Tuning a minibinder against the Vps27 VHS domain

The starting design is a 92-residue helical minibinder that rests its second and third helices against the VHS domain of vacuolar protein sorting-associated protein 27 from Eremothecium gossypii.

Target sequence: SESIPNGEIDLALALDVSDAVRSRRLGARDSMRALKKRVLQTKSNPNTQLAAWRLVEVCVKNGGTHFLKEVCSREFMDCMEHVAAQEKTVDNEDLVQLCRRIIFELYTAFKNDSQLSYVSQVHQRLQARGVEFP

Starting binder sequence: GLRRLRRRARRAFRGYVSESMADAVVENLIREAEDAIRGAEDPVRAAREAVLDLVRFLREAAPSVSPRFYENLERFVEENVEDIVAEARRRQ

Here is the predicted structure of the unmutated complex.
């Protein structure tokens, strides 16, 4: 018998947060807080971490100012920096590359915004450690 | 109605997602249409555009779901947009 595709878990998460990303409804804050908690869980399995960070990237590309302030918070950025600083291996390459890409996208978008200056500090620290960005 | 949309979605997405997930997808399509038709000059066109944009978001956010699922979902939307709008209007 055929098993249900692996993507159903990812789809469930995407549906759970779609209103937060795509609507102007105030209730979106709770959905975004839940997503933040998922990415900050250090014991999540790698596939769950990758799915959560993929959703963060999609939200960054499609989200409004409120979401971007949450992503650029110190706690969220420190988690992303930790992942992005890892040496790439066969097991972590997709995750590391994804977090580096998200940081670069945020840096490029907000490097001149004083309220979001922590992104520039993270980018500078990673560059000083030899991390390559696009 | 809603029962008809759910039955059609369960058939269209069979083999890709559970019936519970098919129902959840239908619910999200209707909610997206509710927002889009509010104040629209052409509610069916506004809903189609908004609902297909939601499908694009889902494809980007959950790419590990089969590409054939998203093809079926797009077809489902095109074939059922008037029923989706009718249900969205009923909820307003």
């Amino acid at each position: 018998s055929e098993s249900i595709p692996n993507g159903e878990i990812d789809l469930a998460l995407a549906l759970d947060v779609s209103d937060a990303v795509r609507s102007r409804r105030l209730g979106a804050r709770d959905s975004m807080r839940a997503l933040k908690k998922r990415v900050l869980q250090t014991k999540s399995n790698p596939n769950t971490q990758l799915a959560a960070w993929r959703l963060v990237e999609v939200c960054v590309k499609n989200g409004g100012t409120h979401f971007l302030k949450e992503v650029c918070s110190r706690e969220f950025m420190d988690c992303m920096e930790h992942v992005a600083a890892q040496e790439k291996t066969v097991d972590n390459e997709d995750l590391v590359q994804l977090c580096r890409r998200i940081i670069f996208e945020l840096y490029t978008a907000f490097k001149n915004d004083s309220q979001l200056s922590y992104v520039s500090q993270v980018h500078q620290r990673l560059q000083a450690r030899g991390v390559e960005f696009p | 109605g809603l029962r008809r949309l759910r039955r059609r979605a369960r058939r269209a997405f069979r083999g890709y997602v559970s019936e519970s997930m098919a129902d959840a997808v239908v619910e999200n399509l209707i909610r997206e249409a509710e927002d889009a038709i509010r104040g629209a000059e052409d509610p069916v066109r506004a809903a189609r555009e908004a609902v297909l944009d939601l499908v694009r978001f889902l494809r980007e956010a959950a790419p590990s779901v089969s590409p054939r699922f998203y093809e079926n979902l797009e077809r489902f939307v095109e074939e059922n947009v008037e029923d989706i709008v009718a249900e969205a209007r009923r909820r307003q």

Binder Met21, Leu58 and Phe69 gather around target Leu11, while binder Phe57 and Ala61 lie against target Val58. Around this nonpolar center, binder serines hydrogen-bond to target Glu8 and Asp10, and salt bridges reach target Asp19, Arg22 and Arg25. All structures and binding outcomes here are computed predictions, not measurements.

1. What happens with S18E+E32I+P63I, given that binder Ser18 hydrogen-bonds to target Glu8, binder Glu32 pairs with target Arg22, and binder Pro63 touches target Arg54? Predicted affinity stays about the same, and the start is kept. Binder Glu18 retains the backbone hydrogen bond but brings like charges together, Ile32 loses the salt bridge, and Ile63 reaches target Ala51 as well as Arg54. Added packing may offset the poorer charge pairing.

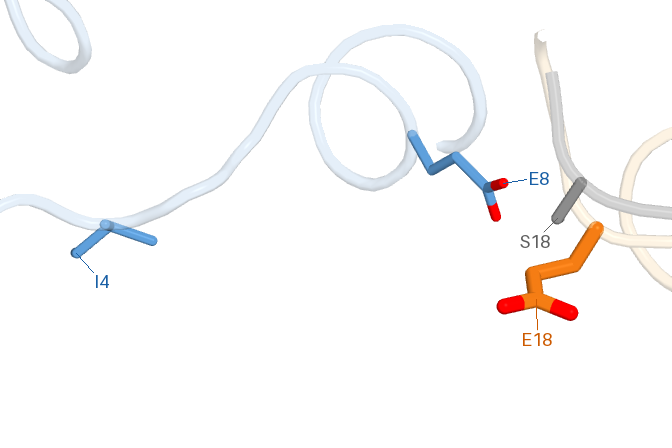
S18E near target Ile4 and Glu8, with the old side chain gray, the new one orange and target residues blue. Dashes in these pictures mark polar contacts in a single prediction; the text follows the consensus of the predictions, so the two can differ.

2. Binder Arg31 forms a salt bridge with target Asp19 but sits near the positive target Arg25. How does S18N+R31Y fare, replacing it along with the serine bonded to target Glu8? Again predicted affinity is essentially unchanged, so neither substitution is adopted. Binder Tyr31 hydrogen-bonds to target Asp19 and touches target Leu26, perhaps compensating for the salt bridge. Binder Asn18 holds target Glu8 only through a backbone bond.

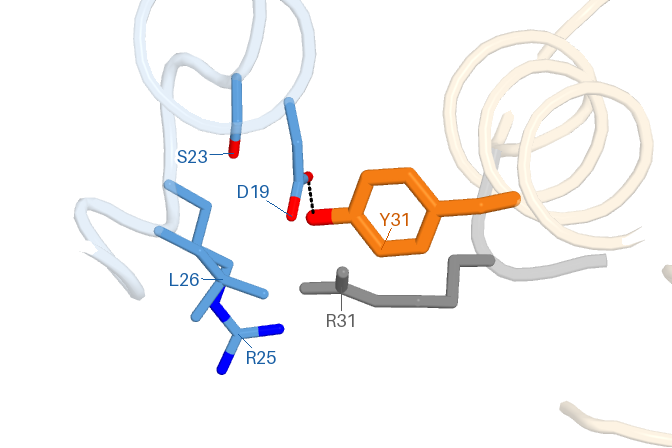
R31Y with target Asp19, Ser23, Arg25 and Leu26.

3. What does A61I+A62Y do where binder Ala61 meets target Val58 and binder Ala62 meets target Asp10 and Leu11? Predicted affinity decreases sharply, and the pair is dropped. No reliable binding arrangement emerges, so there are no new contacts to read. The alanines probably lie too close to the target for this much bulk, though either substitution could be responsible.

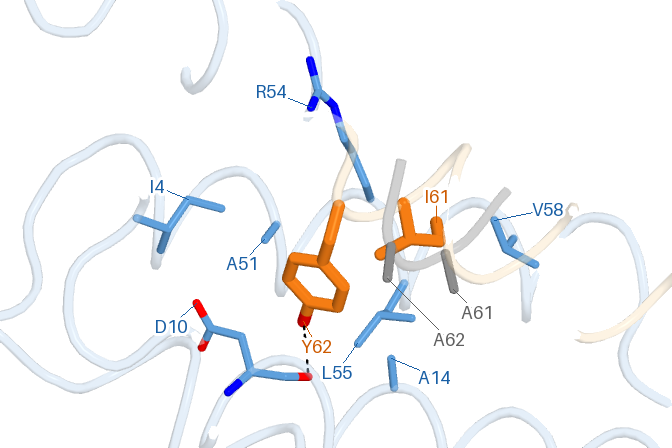
A61I+A62Y with target residues including Asp10, Ala14, Leu55 and Val58.

4. Binder Met21 spans target Glu8, Leu11 and Ala12, and binder Leu54 leans on target Arg22. Where does M21V+L54Q lead? Predicted affinity is lower, leaving the start in place. Binder Val21 no longer reaches target Ala12. Binder Gln54 hydrogen-bonds to target Ser18, but binder Asp35 and Asp53 lose their salt bridges. The new polar contacts may not repay the lost packing and charge pairing.

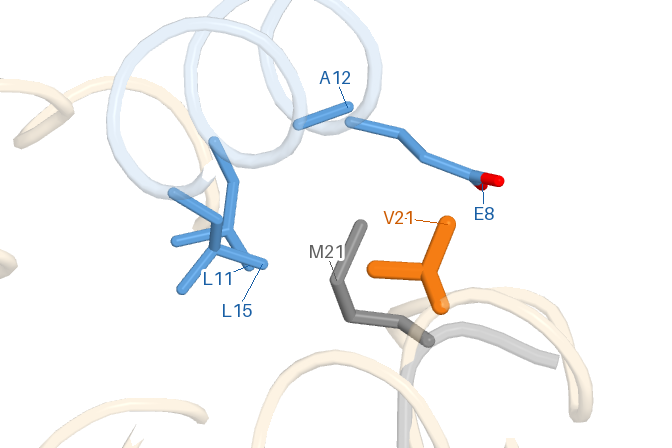
M21V with target Glu8, Leu11, Ala12 and Leu15.

5. How about V25I+N28R, where binder Val25 grazes target Leu11 and Leu15, and binder Asn28 rests on that same Leu15? Predicted affinity holds level, and the start remains the best design so far. Binder Ile25 stays peripheral, while Arg28 stretches across target Leu15, Ser18 and Asp19, hydrogen-bonding to the serine. Its charge near target Arg22, together with salt bridges lost elsewhere, may cancel that gain.

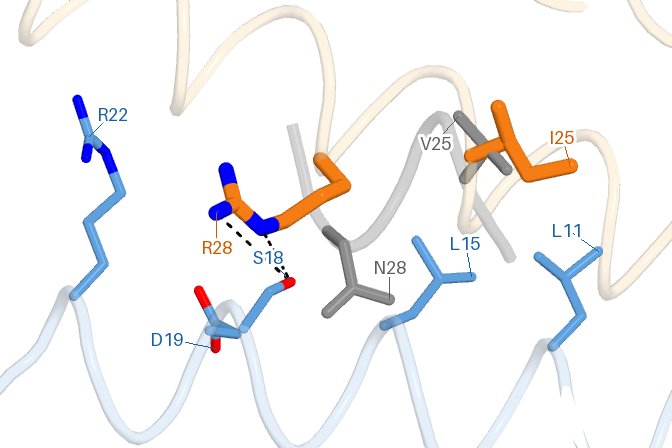
V25I+N28R with target Leu11, Leu15, Ser18, Asp19 and Arg22.

6. Binder Tyr16 has no lasting contact with the target, whereas binder Leu54 touches target Arg22. What follows from Y16F+L54V? There is little change in predicted affinity, and the pair is set aside. Binder Phe16 only brushes target Ile4, as binder Val54 does target Arg22. The full reach of leucine seems dispensable in this setting.

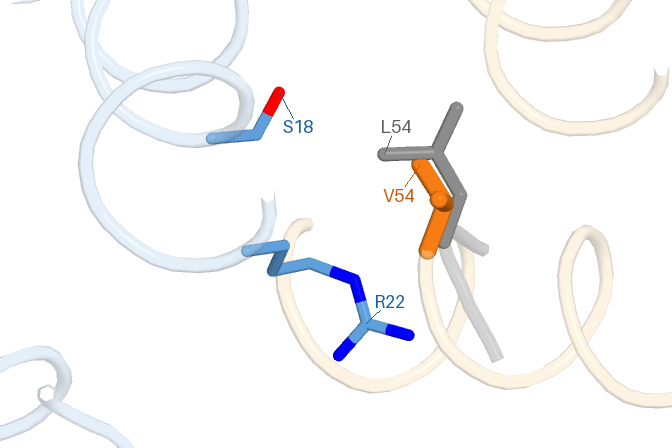
L54V with target Ser18 and Arg22.

7. What is the effect of D35E+V55I, when binder Asp35 pairs with target Arg25 and binder Val55 makes no regular target contact? Predicted affinity increases slightly, making this the best design so far. Binder Glu35 now only skims target Arg25, and binder Ile55 stays off the interface. These contacts do not explain the small gain.

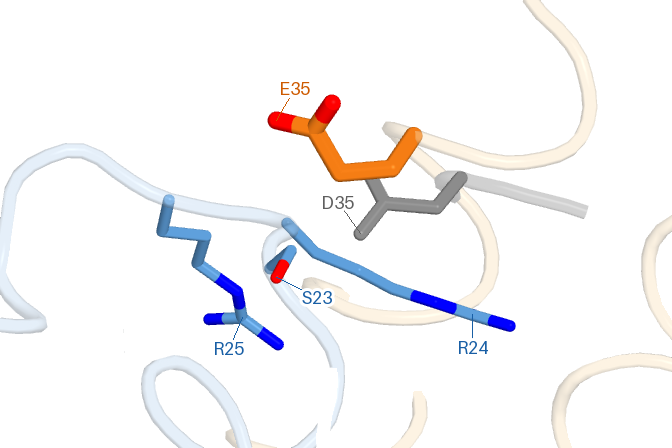
D35E with target Ser23, Arg24 and Arg25.

8. In this new background, binder Asn28 touches target Leu15, binder Val65 touches target Gly7, and binder Val51 has no steady target partner. How does N28Q+V51A+V65Q compare? Predicted affinity is about equal, so nothing is carried forward. Both glutamines keep the earlier packing, and binder Gln28 adds hydrogen bonds to target Ser18 and Asp19. Binder Ala51 remains out of contact, so any effect it has is probably indirect.

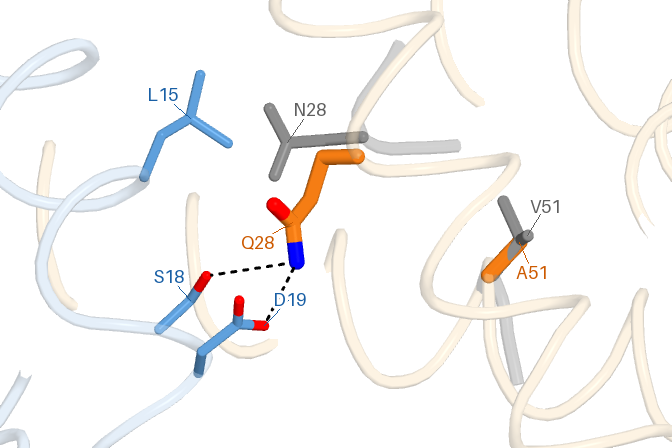
N28Q+V51A with target Leu15, Ser18 and Asp19.

9. What if only N28Q+V65Q is made, at the same sites facing target Leu15 and Gly7? Predicted affinity is higher, and this becomes the best design so far. Binder Gln28 again bonds to target Ser18 and Asp19, plausibly helped by its extra length, while binder Gln65 lightly touches target Leu11. Only V51A separates this design from the previous one, so that substitution erased the gain, perhaps by loosening the binder's own packing.

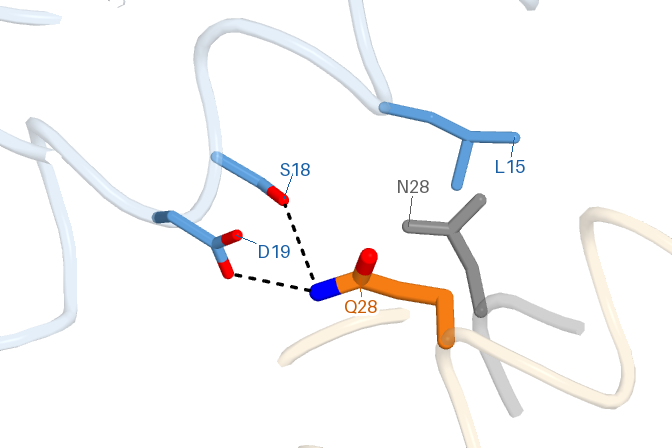
N28Q with target Leu15, Ser18 and Asp19.

10. Neither Phe13 in the binder's first helix nor Ala86 in its fourth holds a target contact. What comes of F13L+A86R? Predicted affinity decreases, and both are discarded. The new residues also stay off the target, yet binder Gln28 loses its hydrogen bonds to target Ser18 and Asp19. A shift within the binder's fold may have spread to the interface.

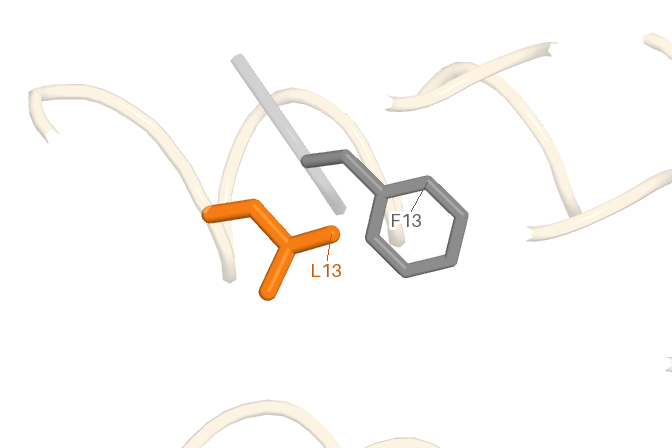
F13L, with no target residue near enough to draw.

11. Binder Gln28 bonds to target Ser18 and Asp19, binder Leu54 meets target Arg22, and binder Phe57 nestles among target Ser18, Val21, Arg22, Val58, Cys59 and Asn62. How does Q28Y+L54E+F57V turn out? Predicted affinity is far lower, and the design is dropped. The binder cannot be placed with confidence. Removing the broadly contacting aromatic ring is a likely cause, but the other substitutions may share the blame.

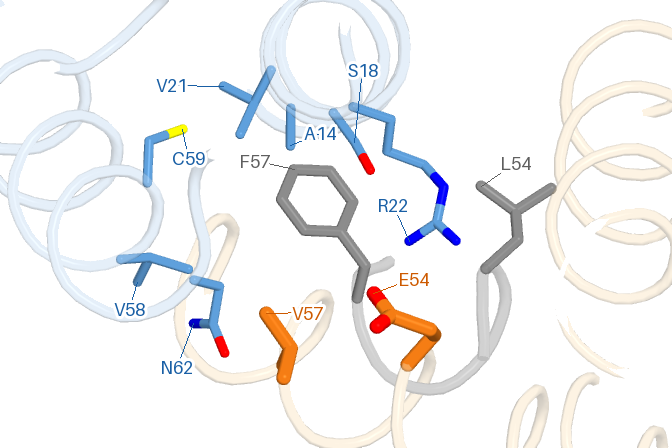
L54E+F57V with target residues including Ser18, Val21, Arg22 and Val58.

12. Binder Asp53 pairs with target Arg22, binder Leu58 covers target Leu11, Ala14 and Leu15, and binder Ala61 grazes target Ala14, Leu55 and Val58. What does D53E+L58W+A61W bring? Predicted affinity decreases steeply, so none of the three is kept. With no dependable complex to inspect, the cause is uncertain, but the tryptophans probably crowd closely fitting helices. That would agree with design 3, which also enlarges binder Ala61.

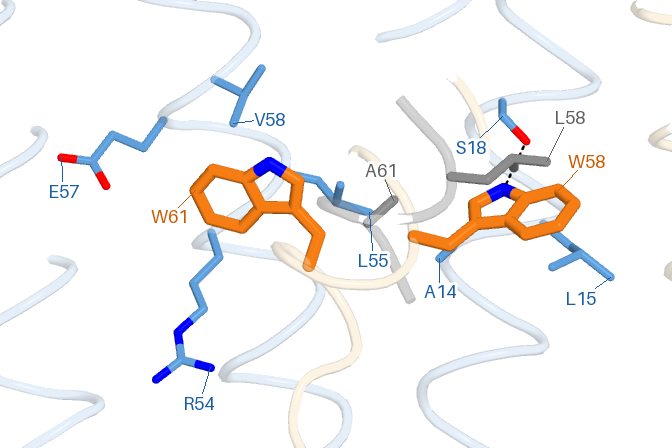
L58W+A61W with target residues including Ala14, Leu15, Leu55 and Val58.

13. What happens when Q28R+L54V replaces the glutamine bonded to target Ser18 and Asp19 and the leucine against target Arg22? Predicted affinity is lower, and design 9 stays the best design so far. Binder Arg28 hydrogen-bonds to target Ser18 but approaches the like charge of target Arg22. That target arginine still touches binder Val54, yet loses its bonds to binder Ala50 and Asp53, which may account for the decline.

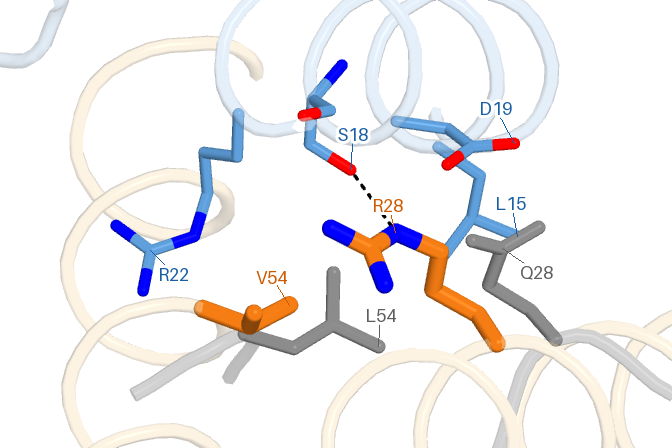
Q28R+L54V with target Leu15, Ser18, Asp19 and Arg22.

14. How does Q28R+S66P+E74A fare, changing that same hydrogen-bonding glutamine along with binder Ser66 and Glu74, which lack steady target contacts? Predicted affinity increases greatly, and all three are carried forward. Binder Arg28 lies along target Leu15, Ser18 and Asp19, bonding to the serine's side chain and backbone. Binder Phe57 trades target Val21, Arg22 and Asn62 for Leu55. Since earlier designs with this arginine show no gain, it cannot take sole credit. Binder Pro66 and Ala74 stay off the target but might stiffen the loop and steady the fourth helix.

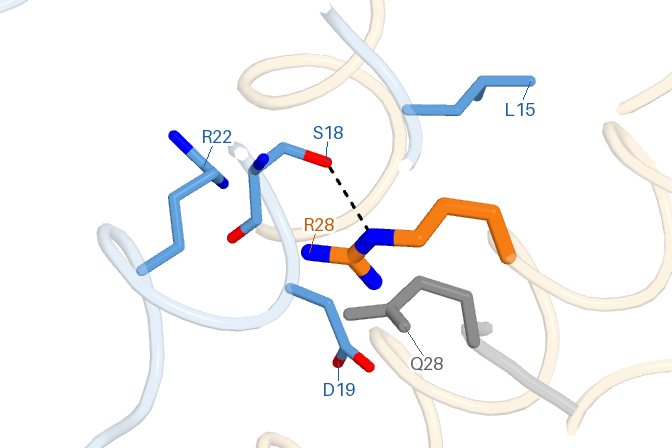
Q28R with target Leu15, Ser18, Asp19 and Arg22.

15. Binder Glu32 forms a salt bridge with target Arg22, while binder Ala36 and Tyr70 just reach target Arg24 and Leu11, respectively. What results from E32D+A36Q+Y70S? Predicted affinity is much lower, and the substitutions are rejected. No trustworthy placement is found. The shorter acid may miss its partner, or losing the tyrosine may weaken the binder's fold, but the effects cannot be separated.

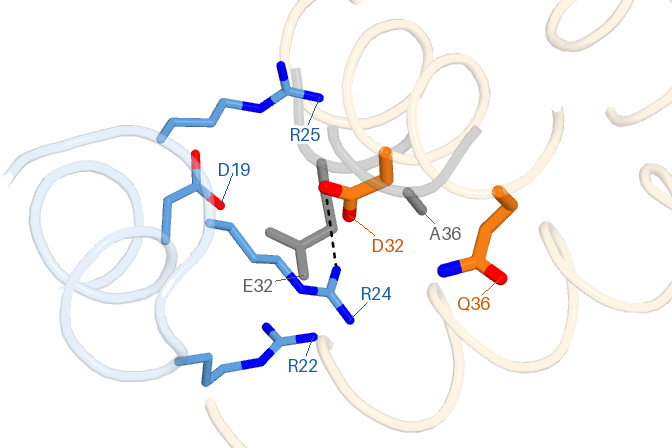
E32D+A36Q with target Asp19, Arg22, Arg24 and Arg25.

The best design overall is design 14, which carries N28R+D35E+V55I+V65Q+S66P+E74A and has far higher predicted affinity than the start, with a confidently modelled interface.

Final binder sequence: GLRRLRRRARRAFRGYVSESMADAVVERLIREAEEAIRGAEDPVRAAREAVLDLIRFLREAAPSQPPRFYENLARFVEENVEDIVAEARRRQ

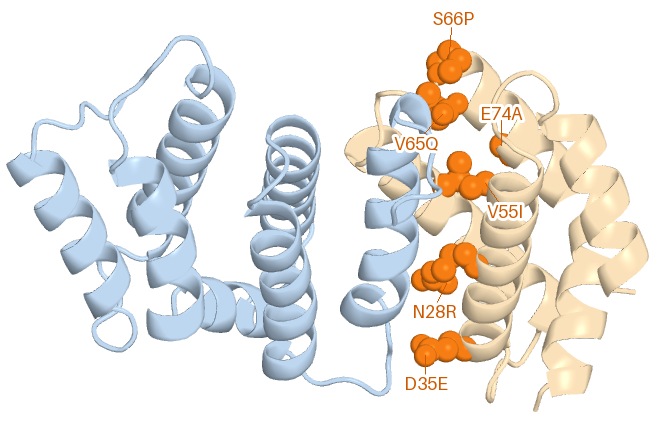
The final complex, with the target pale blue, the binder pale orange and side chains that differ from the start as orange spheres.

Against this target, the predictions favor a close-fitting nonpolar center. Binder Met21, Leu58 and Phe69 cover the patch at target Leu11, Ala12, Ala14 and Leu15, and the aromatic binder Phe57 meets target Ser18, Leu55, Val58 and Cys59. Small side chains appear to suit binder positions 61 and 62.

Around that center, they favor a long hydrogen-bonding side chain at binder position 28, glutamine or arginine depending on the accompanying substitutions, to reach target Ser18. Binder Ser18 and Ser64 supply hydroxyls to target Glu8 and Asp10, and binder Arg31 pairs with target Asp19. Acids face the target's basic edge: binder Glu32 and Asp53 pair with target Arg22, while binder Glu35 bonds to target Ser23 and the Arg24 backbone.

The predictions disfavor combinations that add bulk at binder positions 58, 61 and 62, or that shrink binder Met21, Phe57, or Glu32 together with Tyr70. They also caution against trimming nonpolar residues away from the interface, such as binder Val51, which can affect predicted affinity without touching the target.